Binding a NIPSNAP Domain with an Antibody Fv

A proline in a short loop between helices sits at the heart of this site, ringed by antibody side chains. It belongs to our target, a NIPSNAP domain-containing protein from Actinomycetes. Every structure and outcome here comes from calculation, not experiment.

The target sequence: MSMIKIKVSRVRPEKVDRLKAWLAEGMRRADEIRETFVNEGVTHEQGLLLSTADGPVFVYVVECADYEAAAKAFRDSPFPIDAEHKAVLAEVLDGEVEAPLLLDVRL

The starting Fv: VH: QVQLVQSGAEVKKPGASVKVSCKASGYTFTSYAINWMRQAPGQGLEWMGWINPNTRVTKYADKFQGRVTFTLDTSISTAYMELSRLRSDDTAVYYCARQDTSSIDLDYWGQGTLVTVSS VL: DVVMTQSPLSLPVTLGQPASISCRSSQSPSFDNGIAYLHWYLQKPGQSPQLLIYKASNRASGVPDRFSGSGSGTDFTLKISRVEAEDVGVYYCMQSRRYPFTFGQGTKLEIK

Modelled complex:
Amino acid sequence: MSMIKIKVSRVRPEKVDRLKAWLAEGMRRADEIRETFVNEGVTHEQGLLLSTADGPVFVYVVECADYEAAAKAFRDSPFPIDAEHKAVLAEVLDGEVEAPLLLDVRL
Amino acid sequence: QVQLVQSGAEVKKPGASVKVSCKASGYTFTSYAINWMRQAPGQGLEWMGWINPNTRVTKYADKFQGRVTFTLDTSISTAYMELSRLRSDDTAVYYCARQDTSSIDLDYWGQGTLVTVSS
Amino acid sequence: DVVMTQSPLSLPVTLGQPASISCRSSQSPSFDNGIAYLHWYLQKPGQSPQLLIYKASNRASGVPDRFSGSGSGTDFTLKISRVEAEDVGVYYCMQSRRYPFTFGQGTKLEIK
């Protein structure tokens, strides 16, 4: 049974273009990203950038069987593209936004 | 202290297979990929691939695809490399090494295992 | 494949003198923030390789400060400020940004 996990993070305003450039690079390197999905147990990922009154926000959406396992696989990933991704996120993100799950309905 | 200890030297005939072991200690085995390299006598280092002990996912260098298999026994913190259809130019010292997750370098190496392929 | 080319291949050095080893890659091992996935190893006689420098310029734990790494783009350098007898061996650069991971041919450092 797959699940959807959503992570919400603040983005340093001066780093928005850096984040957009990295996400565009990811689209160009989608085959490399798909290879990491096997390692993580991920089937779909999306990254969204929101403009809010309190500044830019990055919303990461992932479909996987087990998010805790996927997160561990990402932290411990041997793929160079995942190391690049972690370095970019450390540069551009400025803390998580709490987003408690208040409604979760399935068929 | 991190340590990788490999199995002893082997002599094989062409067409056979060899399986080299690499026993890890001093760290959480499932958190770091194990890479395999080889070094022919008097020559440089060649990367063969890695295995992720957490997920058992493997990456093989194209040159070895179809001939090499990486496996694990996590209960004894041991990685294995099996190379099949051996030929004389597979004679080399084979190394295992731990891969750092951030810098993607090879921070700790086994002592090496000489595999000699001769008729 | 990313080809790593080292120069010189043989490096005789007088004890106490500096040494410098060049590594050139056919494609940059850096991603766009300048972090290079370029590492240096020393293989002492009869031993397995050991990590000296990671990400172009960071010394591995226990490596003396006479070793330093630098470079950007496709051009990287390992320097030893004063060569000691224990520095004898073969030095390899390696890139780990693109598959397959590739090593330079090696530079054999000897005391003359």

Binder residues are marked HC (heavy chain) or LC (light chain) and numbered sequentially along each chain. At the start, HC A33, W50, N52 and Q99 surround that proline, target P78, while HC I104, LC Y99 and LC F101 rest against target P80.

Does HC S102A make this design bind more tightly or more loosely? Neither; it is predicted to bind about as well. Serine and alanine alike only graze target A83 from CDR-H3, so the hydroxyl seems to contribute little. The starting design remains the current lead.

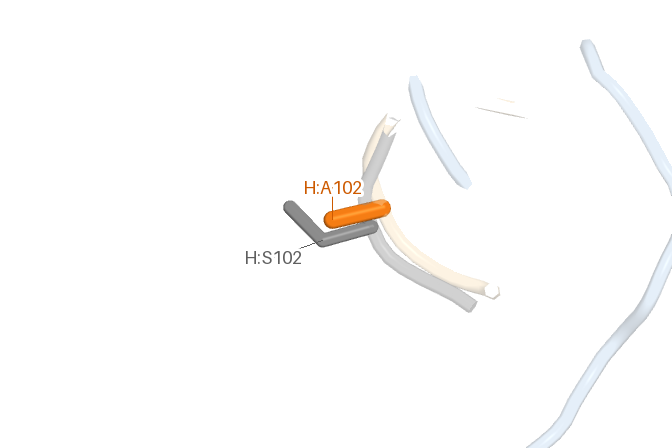
HC S102A, with the old side chain gray and the new one orange; target residues, blue in these close-ups, are too distant to appear. Only one of the repeated predictions is pictured each time, with dashes for its possible hydrogen bonds; the description keeps to bonds found in a majority of the models.

Might LC D32T with LC Y37R bind more poorly? Yes, far poorer binding is expected. In CDR-L1, the aspartate skims target R18 and the tyrosine lies against target A83. The variant cannot be placed reliably, so its contacts are unknown. Trading an aromatic ring for a flexible charge may spoil the packing, but neither change is tested alone.

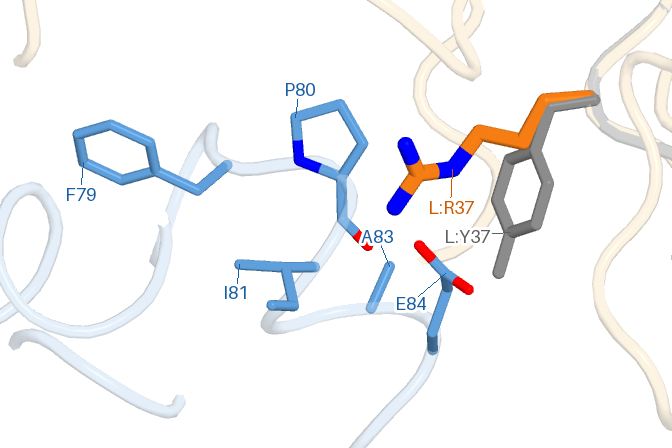
LC Y37R, laid onto the earlier pose, near target F79, P80, I81, A83 and E84.

If we introduce HC N54D, should the binder improve? No, expect no meaningful difference. The CDR-H2 asparagine hardly reaches target K72 and A73, whereas aspartate forms a salt bridge with K72. The cost of stripping water from the charges may offset their attraction. The current lead stays.

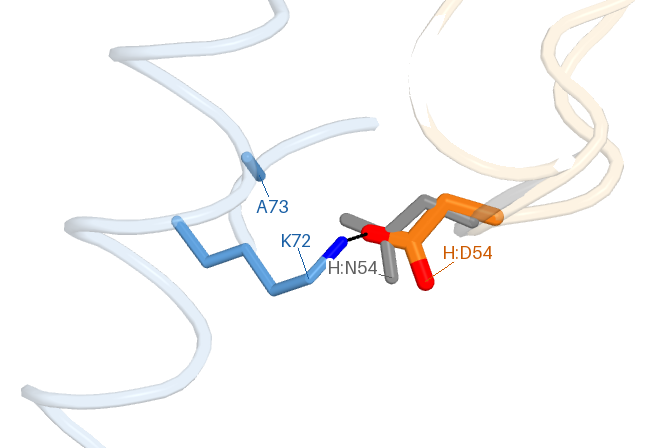
HC N54D beside target K72 and A73.

Would HC W50V with LC F31H help or hurt? Hurt, and badly, by prediction. The CDR-H2 tryptophan covers target P78 and F79, and the CDR-L1 phenylalanine leans on target E84. No trustworthy arrangement emerges for the variant. Valine probably cannot replace so broad a ring, although the more polar histidine may share the blame.

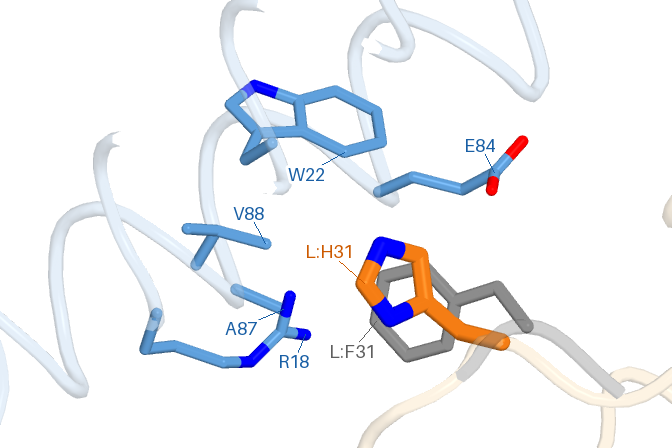
LC F31H, laid onto the earlier pose, near target R18, W22, E84, A87 and V88.

Is the effect of HC Q99T with LC I35L positive, negative or null? Negative, as computed. The CDR-H3 glutamine touches target P78 and hydrogen-bonds to its backbone; the shorter threonine holds no lasting contact, though HC I104 now meets that proline. In CDR-L1, leucine grazes target A87 just as isoleucine does, so losing the glutamine is the likelier cause.

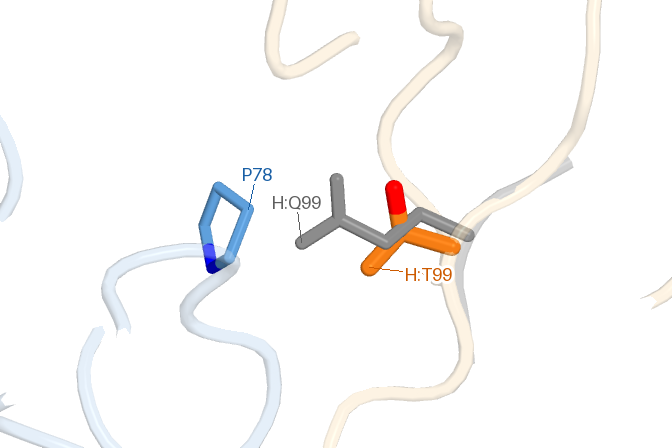
HC Q99T beside target P78.

With HC S31D and HC T101S, is binding tighter or looser? It is predicted to be tighter. In CDR-H1, aspartate turns a faint contact with target K72 into a salt bridge, despite the nearby negative charge of target D76. In CDR-H3, serine keeps threonine's contact with D76 and adds a hydrogen bond to the backbone of target R75. Either could explain the gain, and both enter the current lead.

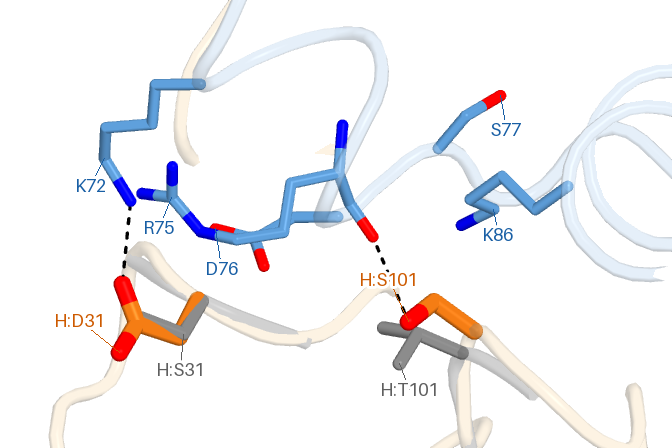
HC T101S and HC S31D with target K72, R75, D76, S77 and K86.

Might HC N54D with HC S102D weaken binding? No; the pair is expected to bind better. HC D54 again bridges to target K72, and HC D102 exchanges serine's glancing contact with target A83 for a salt bridge to target K86. Backbone hydrogen bonds also appear from HC T30 to K72 and from HC S101 to K86. The neutral round with HC N54D alone points toward HC D102, though the background differs. Both changes are carried forward.

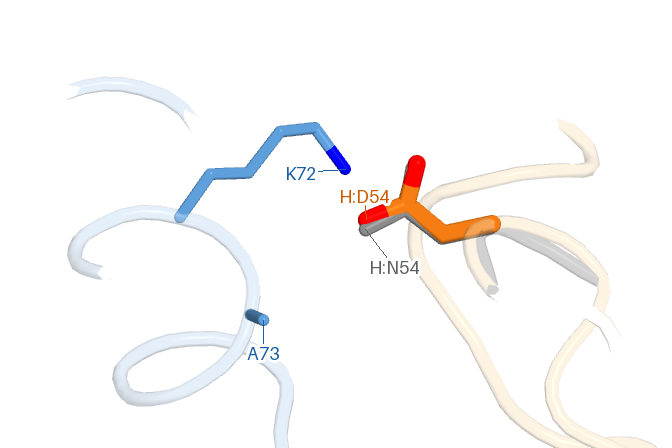
HC N54D with target K72 and A73.

If we introduce LC I35P, should we expect improvement? Yes, improvement is expected. Proline settles against target A87, which isoleucine only brushes. LC F31 gains contact with target R18 and LC Y37 hydrogen-bonds to the backbone of target A83, while the HC T30 bond to target K72 disappears. Proline's constrained backbone may hold CDR-L1 in a better-fitting shape. This becomes the current lead.

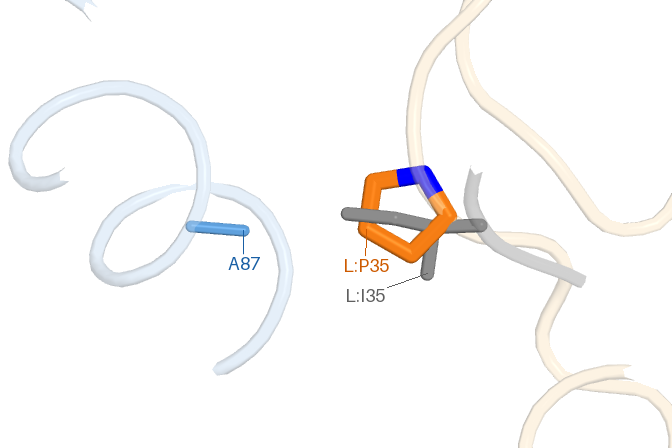
LC I35P beside target A87.

Would the reversal HC D31S help or hurt? Neither, really, in the prediction. Serine gives up the bridge to target K72 but also removes a negative charge near target D76. These effects may cancel, or HC D54 may already satisfy the lysine. This hints that HC T101S matters more in their shared round. The current lead keeps HC D31.

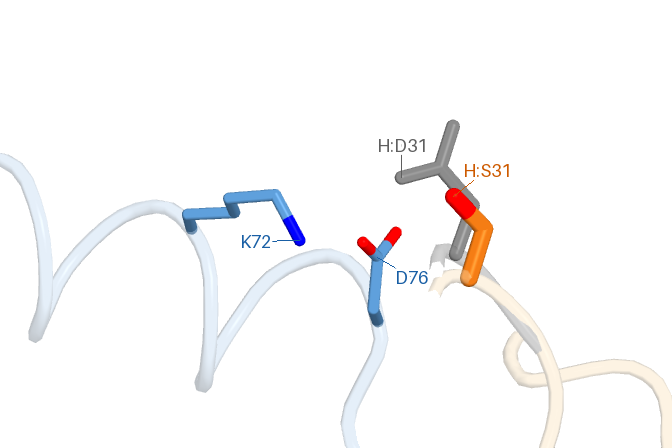
HC D31S near target K72 and D76.

What does LC S96Y do to affinity? The predicted effect is negative. Neither serine nor tyrosine makes much contact with target P80 from CDR-L3, but LC D32 loses a salt bridge to target R18 and LC P35 parts from target A87. The bulky ring may displace the neighboring CDR-L1.

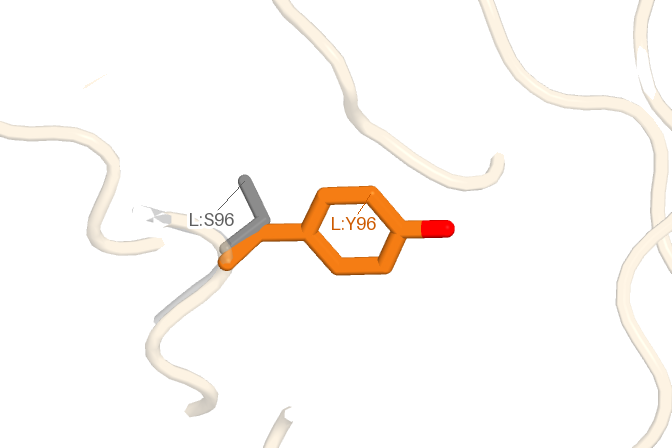
LC S96Y, with no target residue near enough to be drawn.

Might HC A33V with HC T55S bind more poorly? Yes, poorer binding is expected. Valine in CDR-H1 still touches target P78, and serine in CDR-H2 retains threonine's packing and hydrogen bond with target N39. HC K59 gains packing against target E35, but HC N52 loses P78. Perhaps valine crowds the proline's niche, though the contacts do not settle it.

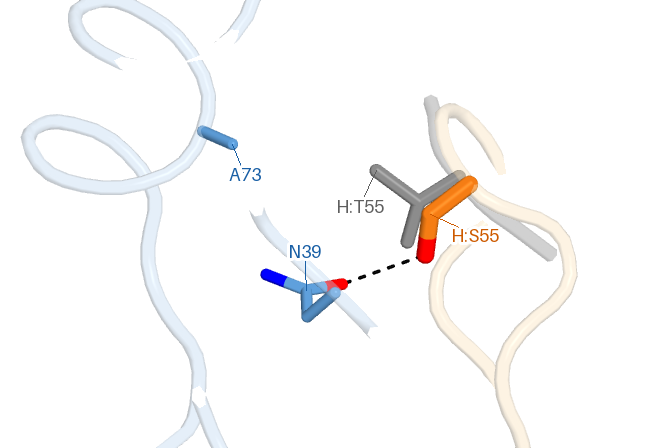
HC T55S near target N39 and A73.

Should HC W50M with HC D102W improve the binder? No, expect a large decline. Methionine still reaches target P78 and F79, but lacks a flat aromatic face. The new tryptophan lies against target K86 without aspartate's salt bridge. Either loss could matter, and fresh contacts elsewhere, including a bridge from LC R98 to target E25, do not compensate.

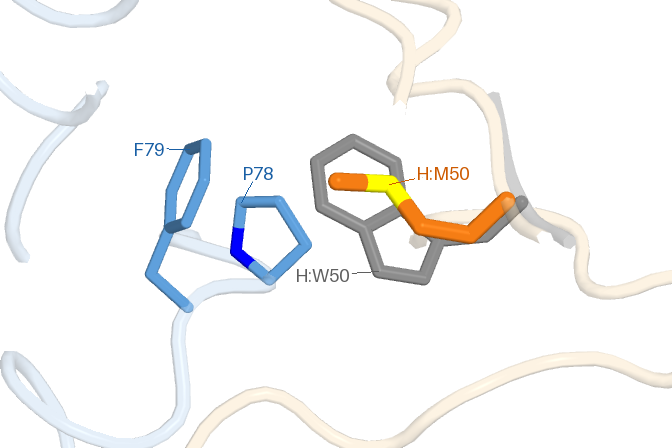
HC W50M beside target P78 and F79.

Would HC T55V with HC D102Y help or hurt? They are predicted to hurt. Valine matches threonine's shape against target N39 but has no hydroxyl for the hydrogen bond. Tyrosine touches target K86 but cannot pair with its charge. Packing alone seems a poor substitute for polar pairing at one or both positions.

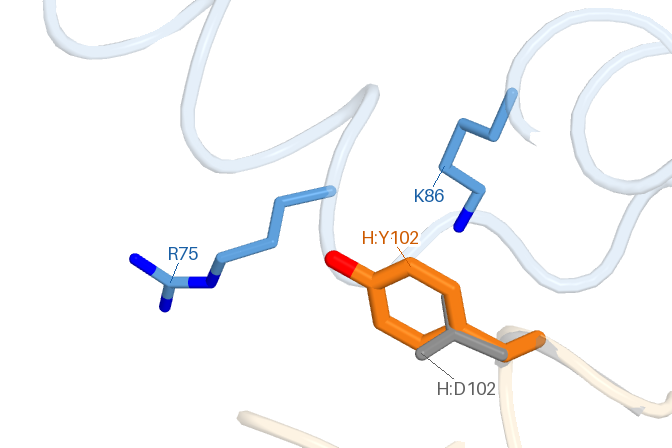
HC D102Y near target R75 and K86.

Do HC Q99E and LC R97L tighten or loosen binding? Neither; modelled binding is about the same. Glutamate stays against target P78 without glutamine's hydrogen bond, suggesting that reach matters more there. In CDR-L3, leucine still touches target E84, losing arginine's bridges to target E25 and E84 but also its possible repulsion from target R29. Meanwhile HC I104 gains P78 and LC F31 loses target R18. Neither change is kept.

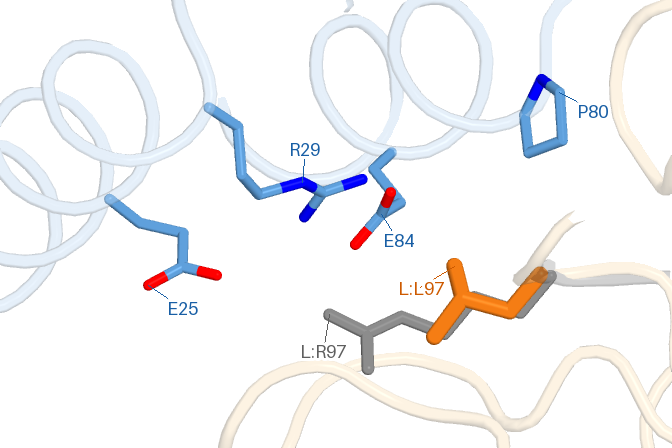
LC R97L among target E25, R29, P80 and E84.

Is the effect of LC G34E positive, negative or null? Null, by calculation. Glycine in CDR-L1 scarcely meets target R18; with glutamate there is a backbone hydrogen bond to it but no salt bridge, so the added charge seems to go unused. The current lead stands.

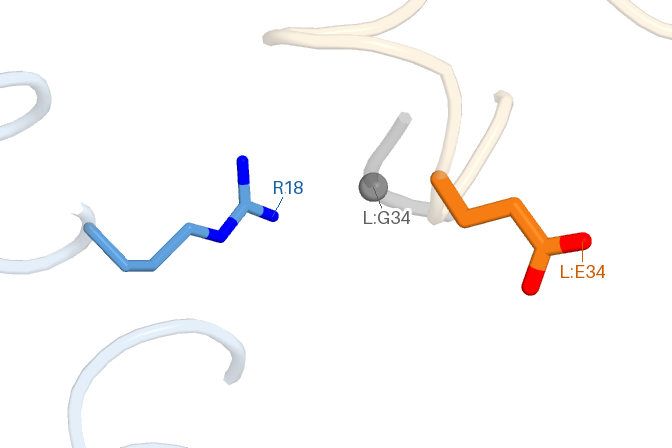
LC G34E beside target R18.

The best design of the series carries HC S31D, N54D, T101S and S102D together with LC I35P, and is predicted to bind far better than the start.

Its sequence: VH: QVQLVQSGAEVKKPGASVKVSCKASGYTFTDYAINWMRQAPGQGLEWMGWINPDTRVTKYADKFQGRVTFTLDTSISTAYMELSRLRSDDTAVYYCARQDSDSIDLDYWGQGTLVTVSS VL: DVVMTQSPLSLPVTLGQPASISCRSSQSPSFDNGPAYLHWYLQKPGQSPQLLIYKASNRASGVPDRFSGSGSGTDFTLKISRVEAEDVGVYYCMQSRRYPFTFGQGTKLEIK

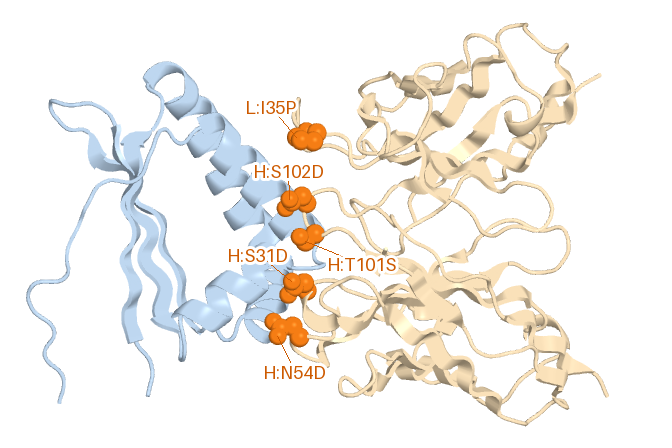
The final complex, with the target pale blue, the binder pale orange and side chains that differ from the start as orange spheres.

So what does this target want? The predictions favor a close-fitting, largely aromatic cradle for target P78, F79 and P80: broad HC W50, small HC A33 and a side chain of glutamine's length at HC 99, with HC I104, LC Y99 and LC F101 alongside. Around it they favor hydrogen bonds from HC N52 and T55 to target N39, serine at HC 101 by the target R75 backbone, and aspartates facing the target's lysines. The case for HC D102 opposite K86 looks stronger than that for either aspartate opposite K72. In CDR-L1, they favor LC P35 against target A87 and retaining LC F31, D32 and Y37 along the helices.

They disfavor bulk at LC 96, and combinations that remove the interface's aromatic rings or trade polar partners for packing alone. A new salt bridge or hydrogen bond does not by itself promise better predicted binding.